# Side-chain substitutions in a nanobody directed at a GIY-YIG domain-containing protein

The target is a GIY-YIG domain-containing protein, represented by a sequence that may be a single domain of it. The site of interest combines a stretch of β-strand with neighbouring helices, offering backbone groups for hydrogen bonding alongside nonpolar and charged side chains.

Target sequence: MHFVYIVRCADGTLYTGYALDPDERVKVHNSGRGAHYTAGRRPVCLVYSESFATKSAALRREHRLKRCTRAQKQALISTAGRD

Starting nanobody (VHH) sequence: EVQLVESGGGLVQPGGSLRLSCAASGRPISTLIMAWYRQAPGKGRELVAGIYIFDTTEYADSVKGRFTISRDNAKNTLYLQMNSLRPEDTAVYYCAANRPGRRNFNMSNEDNFKYWGQGTLVTVSS

Numbering is sequential along each chain and follows no antibody scheme. In the starting model, the binder's CDR2 loop lies against the helical surface around target R61, L65 and L76, while CDR3 reaches the strand around target S49 and the target's C-terminal end. All structures, gains, losses and neutral effects are computed rather than measured. Each step makes one or more substitutions in the best binder so far, called the reference.

## 1. F54Q/R99N

With the starting reference as the baseline, F54Q/R99N sharply lowers predicted affinity. Binder F54 normally rests against target R64, L65, C68, Q72 and L76, while binder R99 hydrogen-bonds to the backbone of target T79 and R82. Glutamine is probably a poor match for that largely nonpolar patch, but the variant cannot be placed reliably and either substitution may contribute.

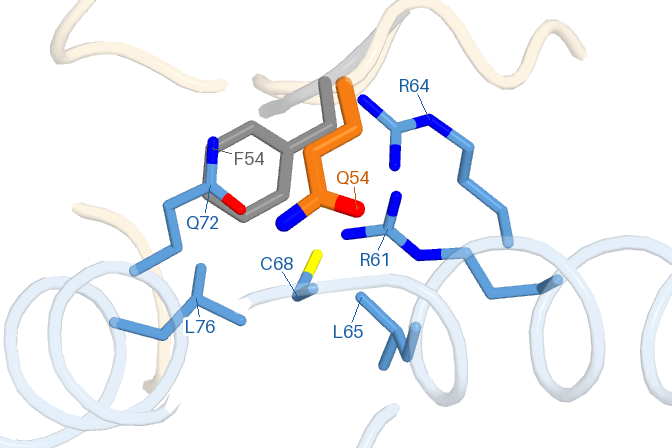
F54Q laid onto the reference pose, with the old side chain in gray, the new one in orange, and target R64, L65, C68 and L76 in blue. Dashes in these pictures mark polar contacts in a single prediction; only those that persist from model to model count as bonds in the text.

## 2. P100V/N104Q

Against the target, P100V/N104Q makes for a worse predicted binder. In the reference, P100 lies against target Y48, L76 and T79, and the backbone of binder N104 bonds to target S49. Valine removes proline's backbone constraint and glutamine lengthens the amide side chain. Either could disturb CDR3, but no dependable pose shows how.

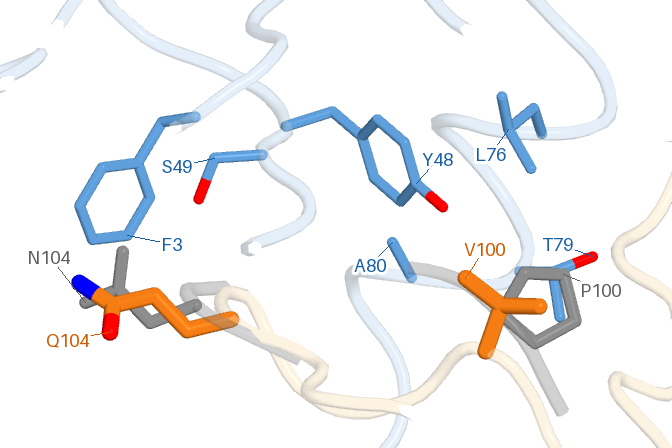
P100V/N104Q with target Y48, S49, L76 and T79.

## 3. I53L/N104Y

Where I53L/N104Y is made, predicted affinity is roughly preserved. Leucine keeps isoleucine's contact with target L76 and its backbone bond to target R61. Tyrosine gives up the backbone bond to target S49, instead bonding to target D23 and leaning on L46, while binder R103 takes over at target S49. These exchanges appear to balance, and the reference is unchanged.

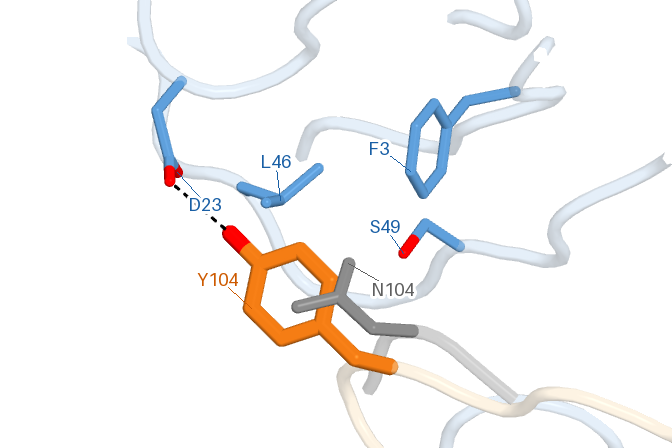
N104Y with target F3, D23, L46 and S49.

## 4. N104Q

For N104Q alone, predicted affinity is diminished relative to the reference. The fate of the backbone bond to target S49 is unknown because the pose is uncertain. One added methylene is thus enough to do harm, and could account for the loss in step 2. Size alone is an unlikely cause, since the larger tyrosine is tolerated alongside I53L.

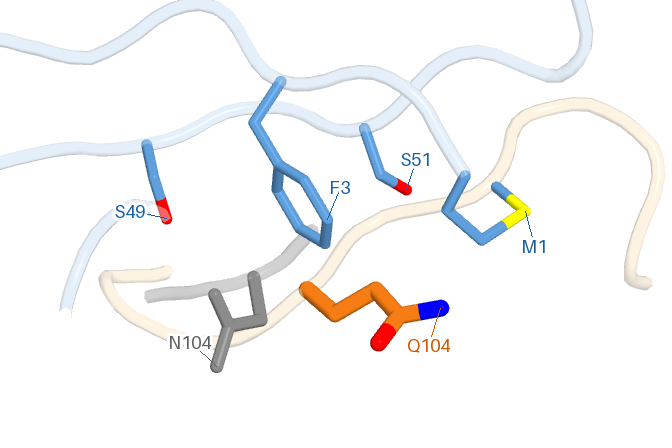
N104Q with target M1, F3, S49 and S51.

## 5. F54W/T56Q

Relative to the reference, F54W/T56Q greatly lowers computed affinity. Binder T56 ordinarily both touches and hydrogen-bonds to target R61, beside the patch occupied by binder F54. Tryptophan may be the wrong shape for that patch, and glutamine may overreach the arginine. Without a settled pose or separate variants, both explanations remain conjecture.

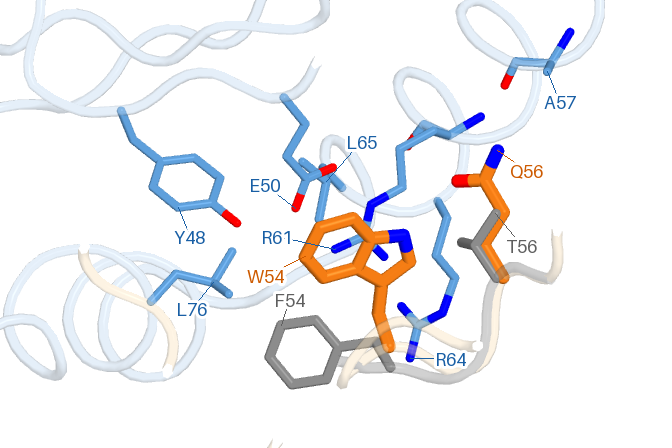
F54W/T56Q laid onto the reference pose, with target R61, R64, L65 and L76.

## 6. F54H/R103V

F54H/R103V makes for a far worse binder in the predictions. Histidine keeps a ring facing target L65 and L76, though a smaller and more polar one, and valine shortens a side chain that lay along target L46. Poorer packing is plausible at either position, but the model offers no trustworthy arrangement to inspect.

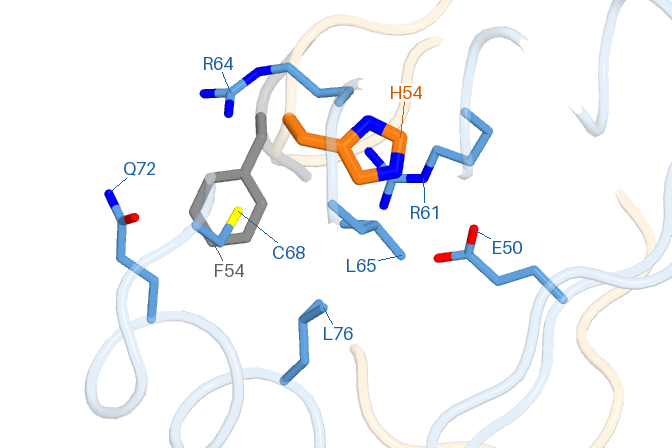
F54H laid onto the reference pose, with target R64, L65, C68, Q72 and L76.

## 7. E58A/R99G

With E58A/R99G, modelled affinity holds about level. Alanine loses the glutamate's contact with target F52. Glycine loses the arginine's bonds to the backbone of target T79 and R82, although its own backbone bonds to target D83. Neither long side chain seems essential, but the pair brings no advantage and is not retained.

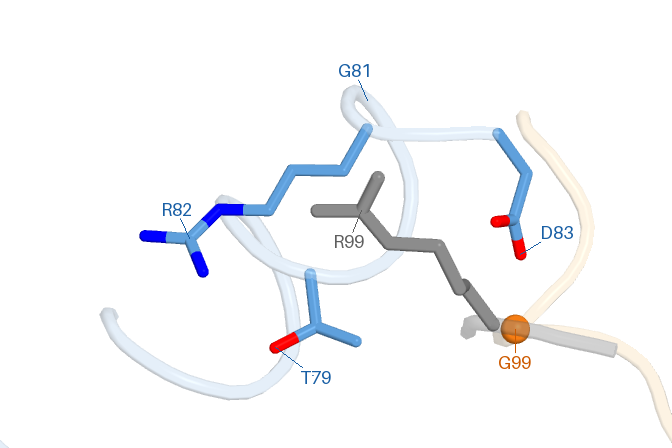
R99G with target T79, G81, R82 and D83.

## 8. G101D/R103N

For G101D/R103N, the predicted affinity of the reference is essentially retained. Aspartate, like glycine, only grazes the surface around target Y48 and A80. Asparagine trades packing against target L46 for a backbone bond to target S49. Binder P100 and R102 gain contact with target A80, while binder R99 releases target R82. This redistribution yields no clear gain, so the reference stands.

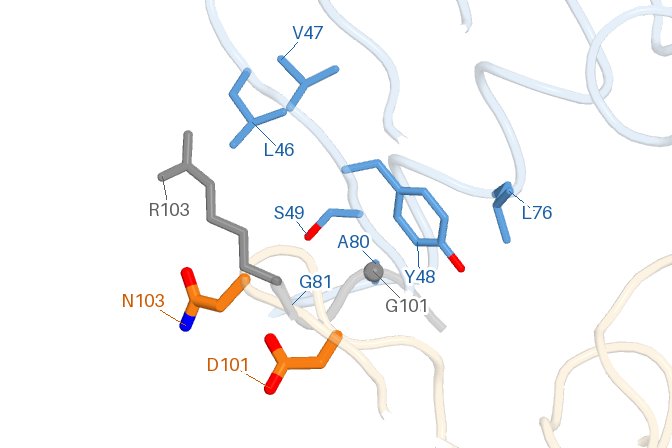
G101D/R103N with target L46, Y48, S49 and A80.

## 9. F54W/E58Q

Compared with the reference, F54W/E58Q lowers expected affinity severely. The variant has no well-defined placement. Because binder E58, which contacts target F52, tolerates truncation in step 7, suspicion falls on the bulky indole facing target L65 and L76. That is an inference, since neither substitution is tested alone.

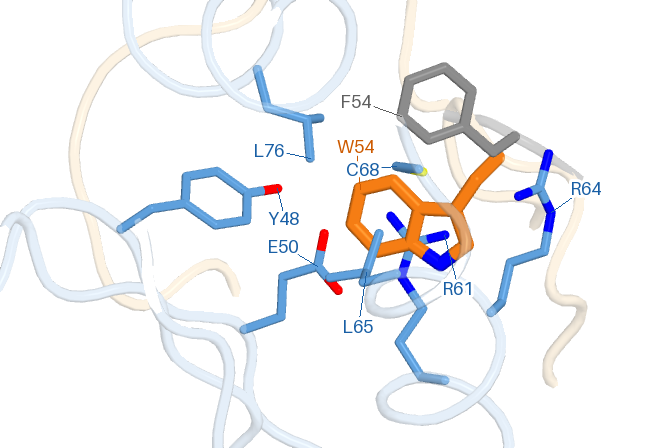
F54W laid onto the reference pose, with target R61, R64, L65, C68 and L76.

## 10. G101R

Against the target, G101R makes for a far better predicted binder. The arginine itself only brushes target Y48, S49 and A80, so its direct contacts explain little. Its neighbours gain more: binder P100 settles against target A80, binder N104 pairs backbone to backbone with target S49, and binder N106 bonds to target S51. Arginine may favor a loop shape that follows the strand. Simply removing glycine seems insufficient, given the neutral result for aspartate alongside R103N. This variant becomes the reference.

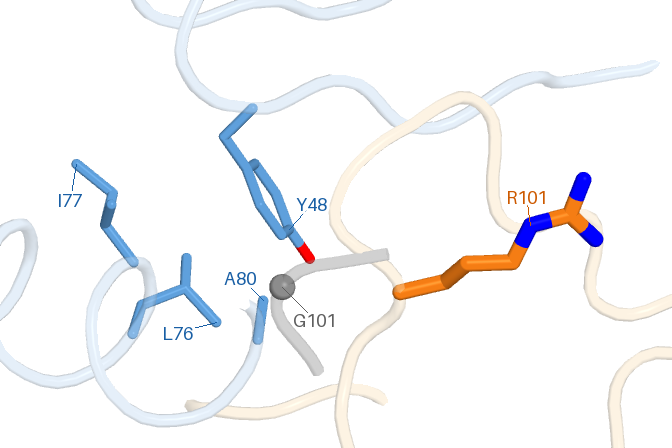
G101R with target Y48, L76, I77 and A80.

## 11. R99K/N104G

Where R99K/N104G is made, predicted affinity climbs. Lysine relinquishes the bonds to target T79 and R82 and barely reaches the surface. Glycine loses the asparagine's side-chain contacts with target F3 and S49, but keeps the backbone pairing and adds a backbone bond to target S51. Binder R103 gains a bond to the backbone of target L46, while binder N106 loses its bond to target S51. Glycine may ease the loop's approach to the strand, although credit cannot be divided. Both substitutions are carried forward.

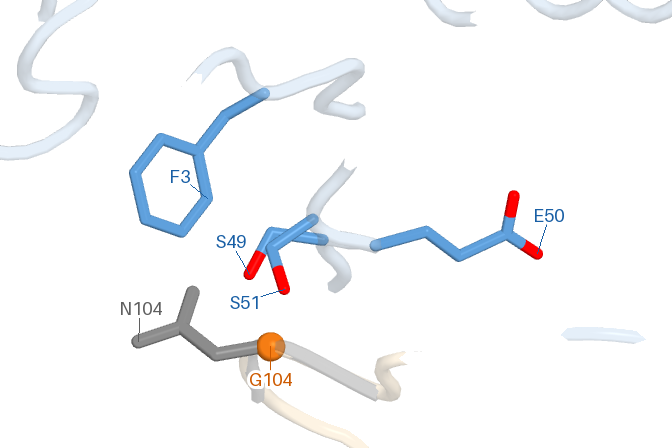
N104G with target F3, S49, E50 and S51.

## 12. T57D

For T57D, computed affinity remains close to that of the reference. The backbone bond to target R60 persists, and aspartate adds a salt bridge to the same residue. The attraction may only repay the cost of stripping water from the charges. The substitution is not kept.

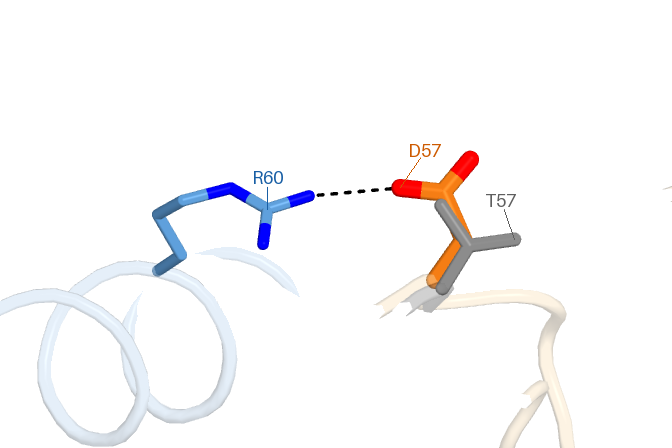
T57D with target R60.

## 13. K99R/N106D

With the reference as the baseline, K99R/N106D lowers predicted affinity. Arginine restores a bond to the backbone of target T79, aspartate stays as loosely associated with target M1 and S51 as asparagine was, and binder E58 gains a salt bridge to target R60. These apparently favorable contacts do not explain the loss.

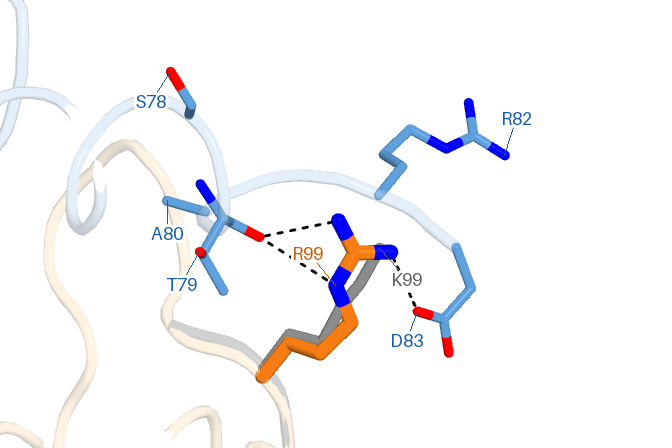
K99R with target T79, A80, R82 and D83.

## 14. F54N/F105R

F54N/F105R makes for a much worse modelled binder. A small amide replaces the ring against target L65, C68, Q72 and L76, and a charged side chain appears where the binder's backbone pairs with target S51. No reliable pose emerges. The result agrees with earlier losses involving binder F54, although F105R may contribute too.

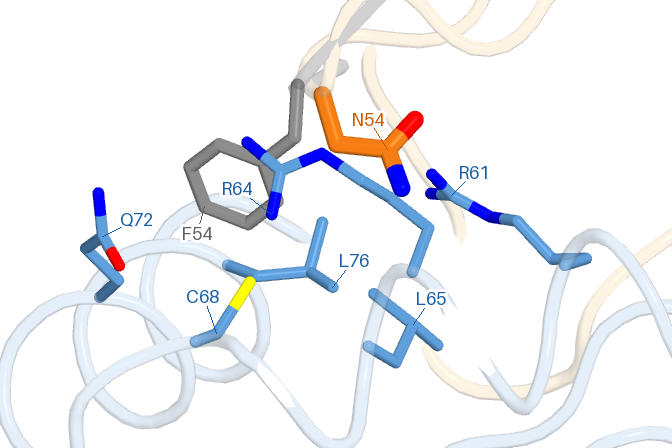
F54N laid onto the reference pose, with target L65, C68, Q72 and L76.

## 15. R103P

With R103P, predicted affinity slips. Arginine both packs against target L46 and bonds to its backbone, whereas proline makes a backbone bond to target S49. Binder R102 and G104 lose their backbone pairing with that serine, and R102 also releases target I77. New contacts from binder K99 and F105 evidently fail to compensate. Since asparagine is tolerated here in step 8, proline's rigid backbone may matter more than the missing arginine.

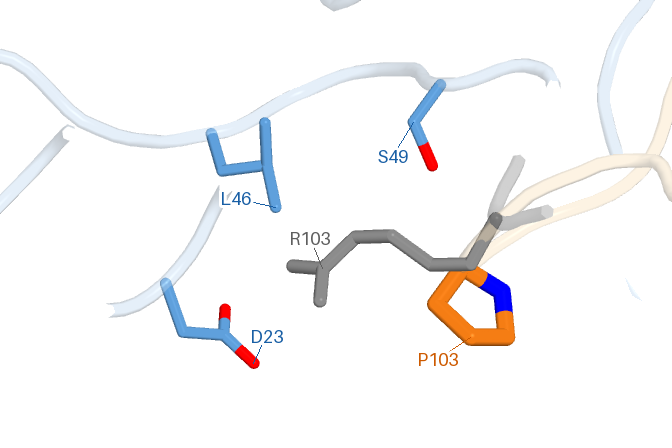
R103P with target D23, L46 and S49.

## 16. F54Q/R102F

For F54Q/R102F, expected affinity is greatly diminished. Binder R102 normally pairs with the backbone of target S49, rests on target A80, and bonds through its side chain to the backbone of target I77 and A80. Phenylalanine cannot supply those side-chain bonds. However, the pose is unresolved and the ring at binder position 54 is also gone, so the cost of R102F is unknown.

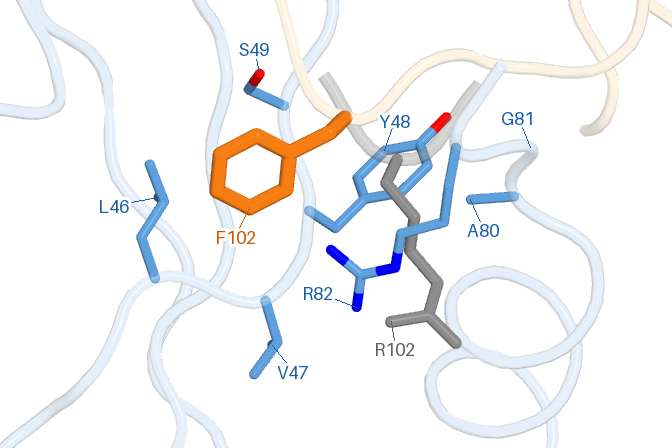
R102F with target Y48, S49, A80 and G81.

## 17. I33F/Y52W

Relative to the reference, I33F/Y52W raises predicted affinity. Tryptophan keeps tyrosine's partners, target E50, F52 and R61, and may cover them more fully. In CDR1, phenylalanine lightly touches target Y48, E50, R61 and L76, where isoleucine had no lasting contact. Binder N106 regains its bond to target S51, while binder P100 leaves target Y48. The larger side chains plausibly fill the interface better, and they enter the reference together, their separate effects unknown.

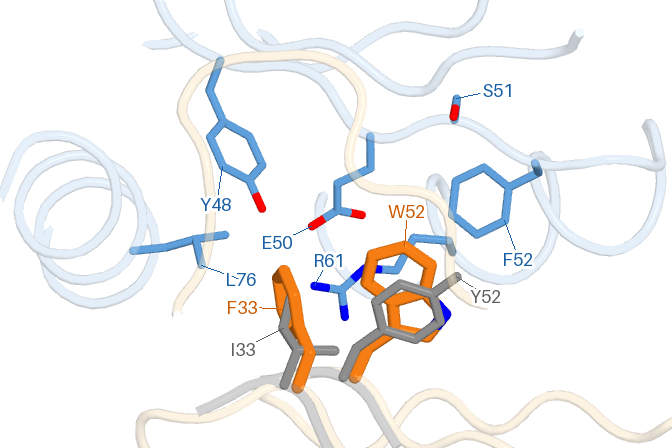
I33F/Y52W with target Y48, E50, F52, R61 and L76.

## 18. F105H

Against the target, F105H makes for a far worse predicted binder. Histidine preserves the backbone pairing with target S51 and adds another backbone bond to it, while binder R103 exchanges its bond to target L46 for a salt bridge with target D23. The contacts do not account for so large a loss. The phenyl ring may instead support the shape of CDR3 from within the binder.

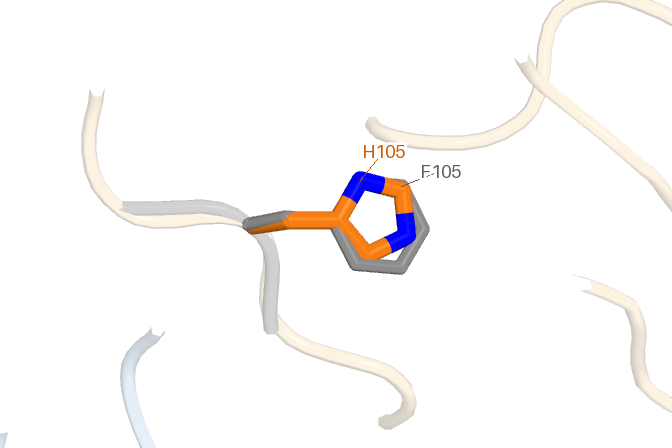
F105H, with no target residue near enough to be drawn.

## 19. I53V/K99R

Where I53V/K99R is made, modelled affinity is about preserved. Valine maintains the contact with target L76 and the backbone bond to target R61. Arginine forms a salt bridge with target D83 but approaches the like charge of target R82, effects that may cancel. This hints that N106D is the costly change in step 13, although the backgrounds differ. Neither substitution is adopted.

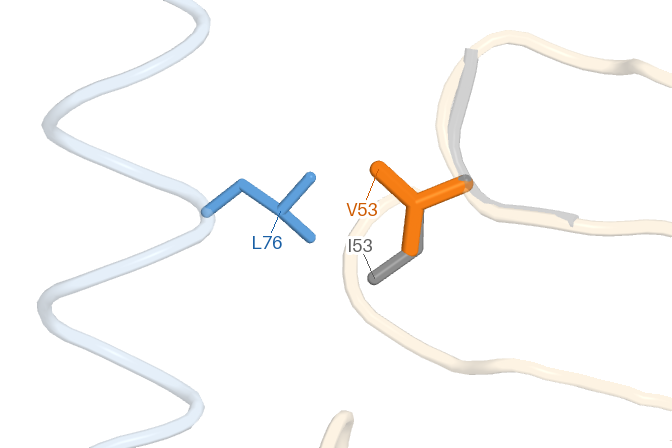
I53V with target L76.

## The preferred design and its interface

The highest-ranked design is that of step 17. It carries I33F/Y52W/R99K/G101R/N104G, has a confidently modelled interface, and is predicted to bind far better than the start.

Final sequence: EVQLVESGGGLVQPGGSLRLSCAASGRPISTLFMAWYRQAPGKGRELVAGIWIFDTTEYADSVKGRFTISRDNAKNTLYLQMNSLRPEDTAVYYCAANKPRRRGFNMSNEDNFKYWGQGTLVTVSS

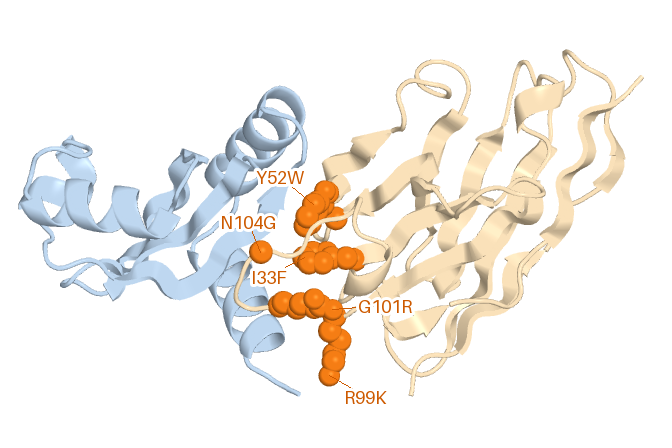
The final complex, with the target in pale blue, the binder in pale orange, and side chains that differ from the start as orange spheres.

In CDR2, the predictions favor close nonpolar packing. Binder F54 occupies the patch around target L65, C68 and L76, and every variant replacing it fares far worse, though each also carries another substitution. Binder position 53 accepts branched aliphatic side chains against target L76. Binder W52, favored together with F33, covers target E50, F52 and R61, while binder T56 hydrogen-bonds to that arginine.

In CDR3, they favor a loop whose backbone pairs with target S49 and S51 through binder R102, G104 and F105, flanked by binder P100 on the helix and R103 on the strand. Arginine at binder position 101 and phenylalanine at 105 are strongly preferred over the glycine and histidine compared directly with them, despite little side-chain contact with the target. Binder positions 57, 58 and 99 appear more permissive, and variants with new salt bridges there show no predicted gain. The substitutions to avoid in the binder are polar or larger residues at 54, proline at 103, glutamine at 104, histidine at 105 and, more tentatively, aspartate at 106.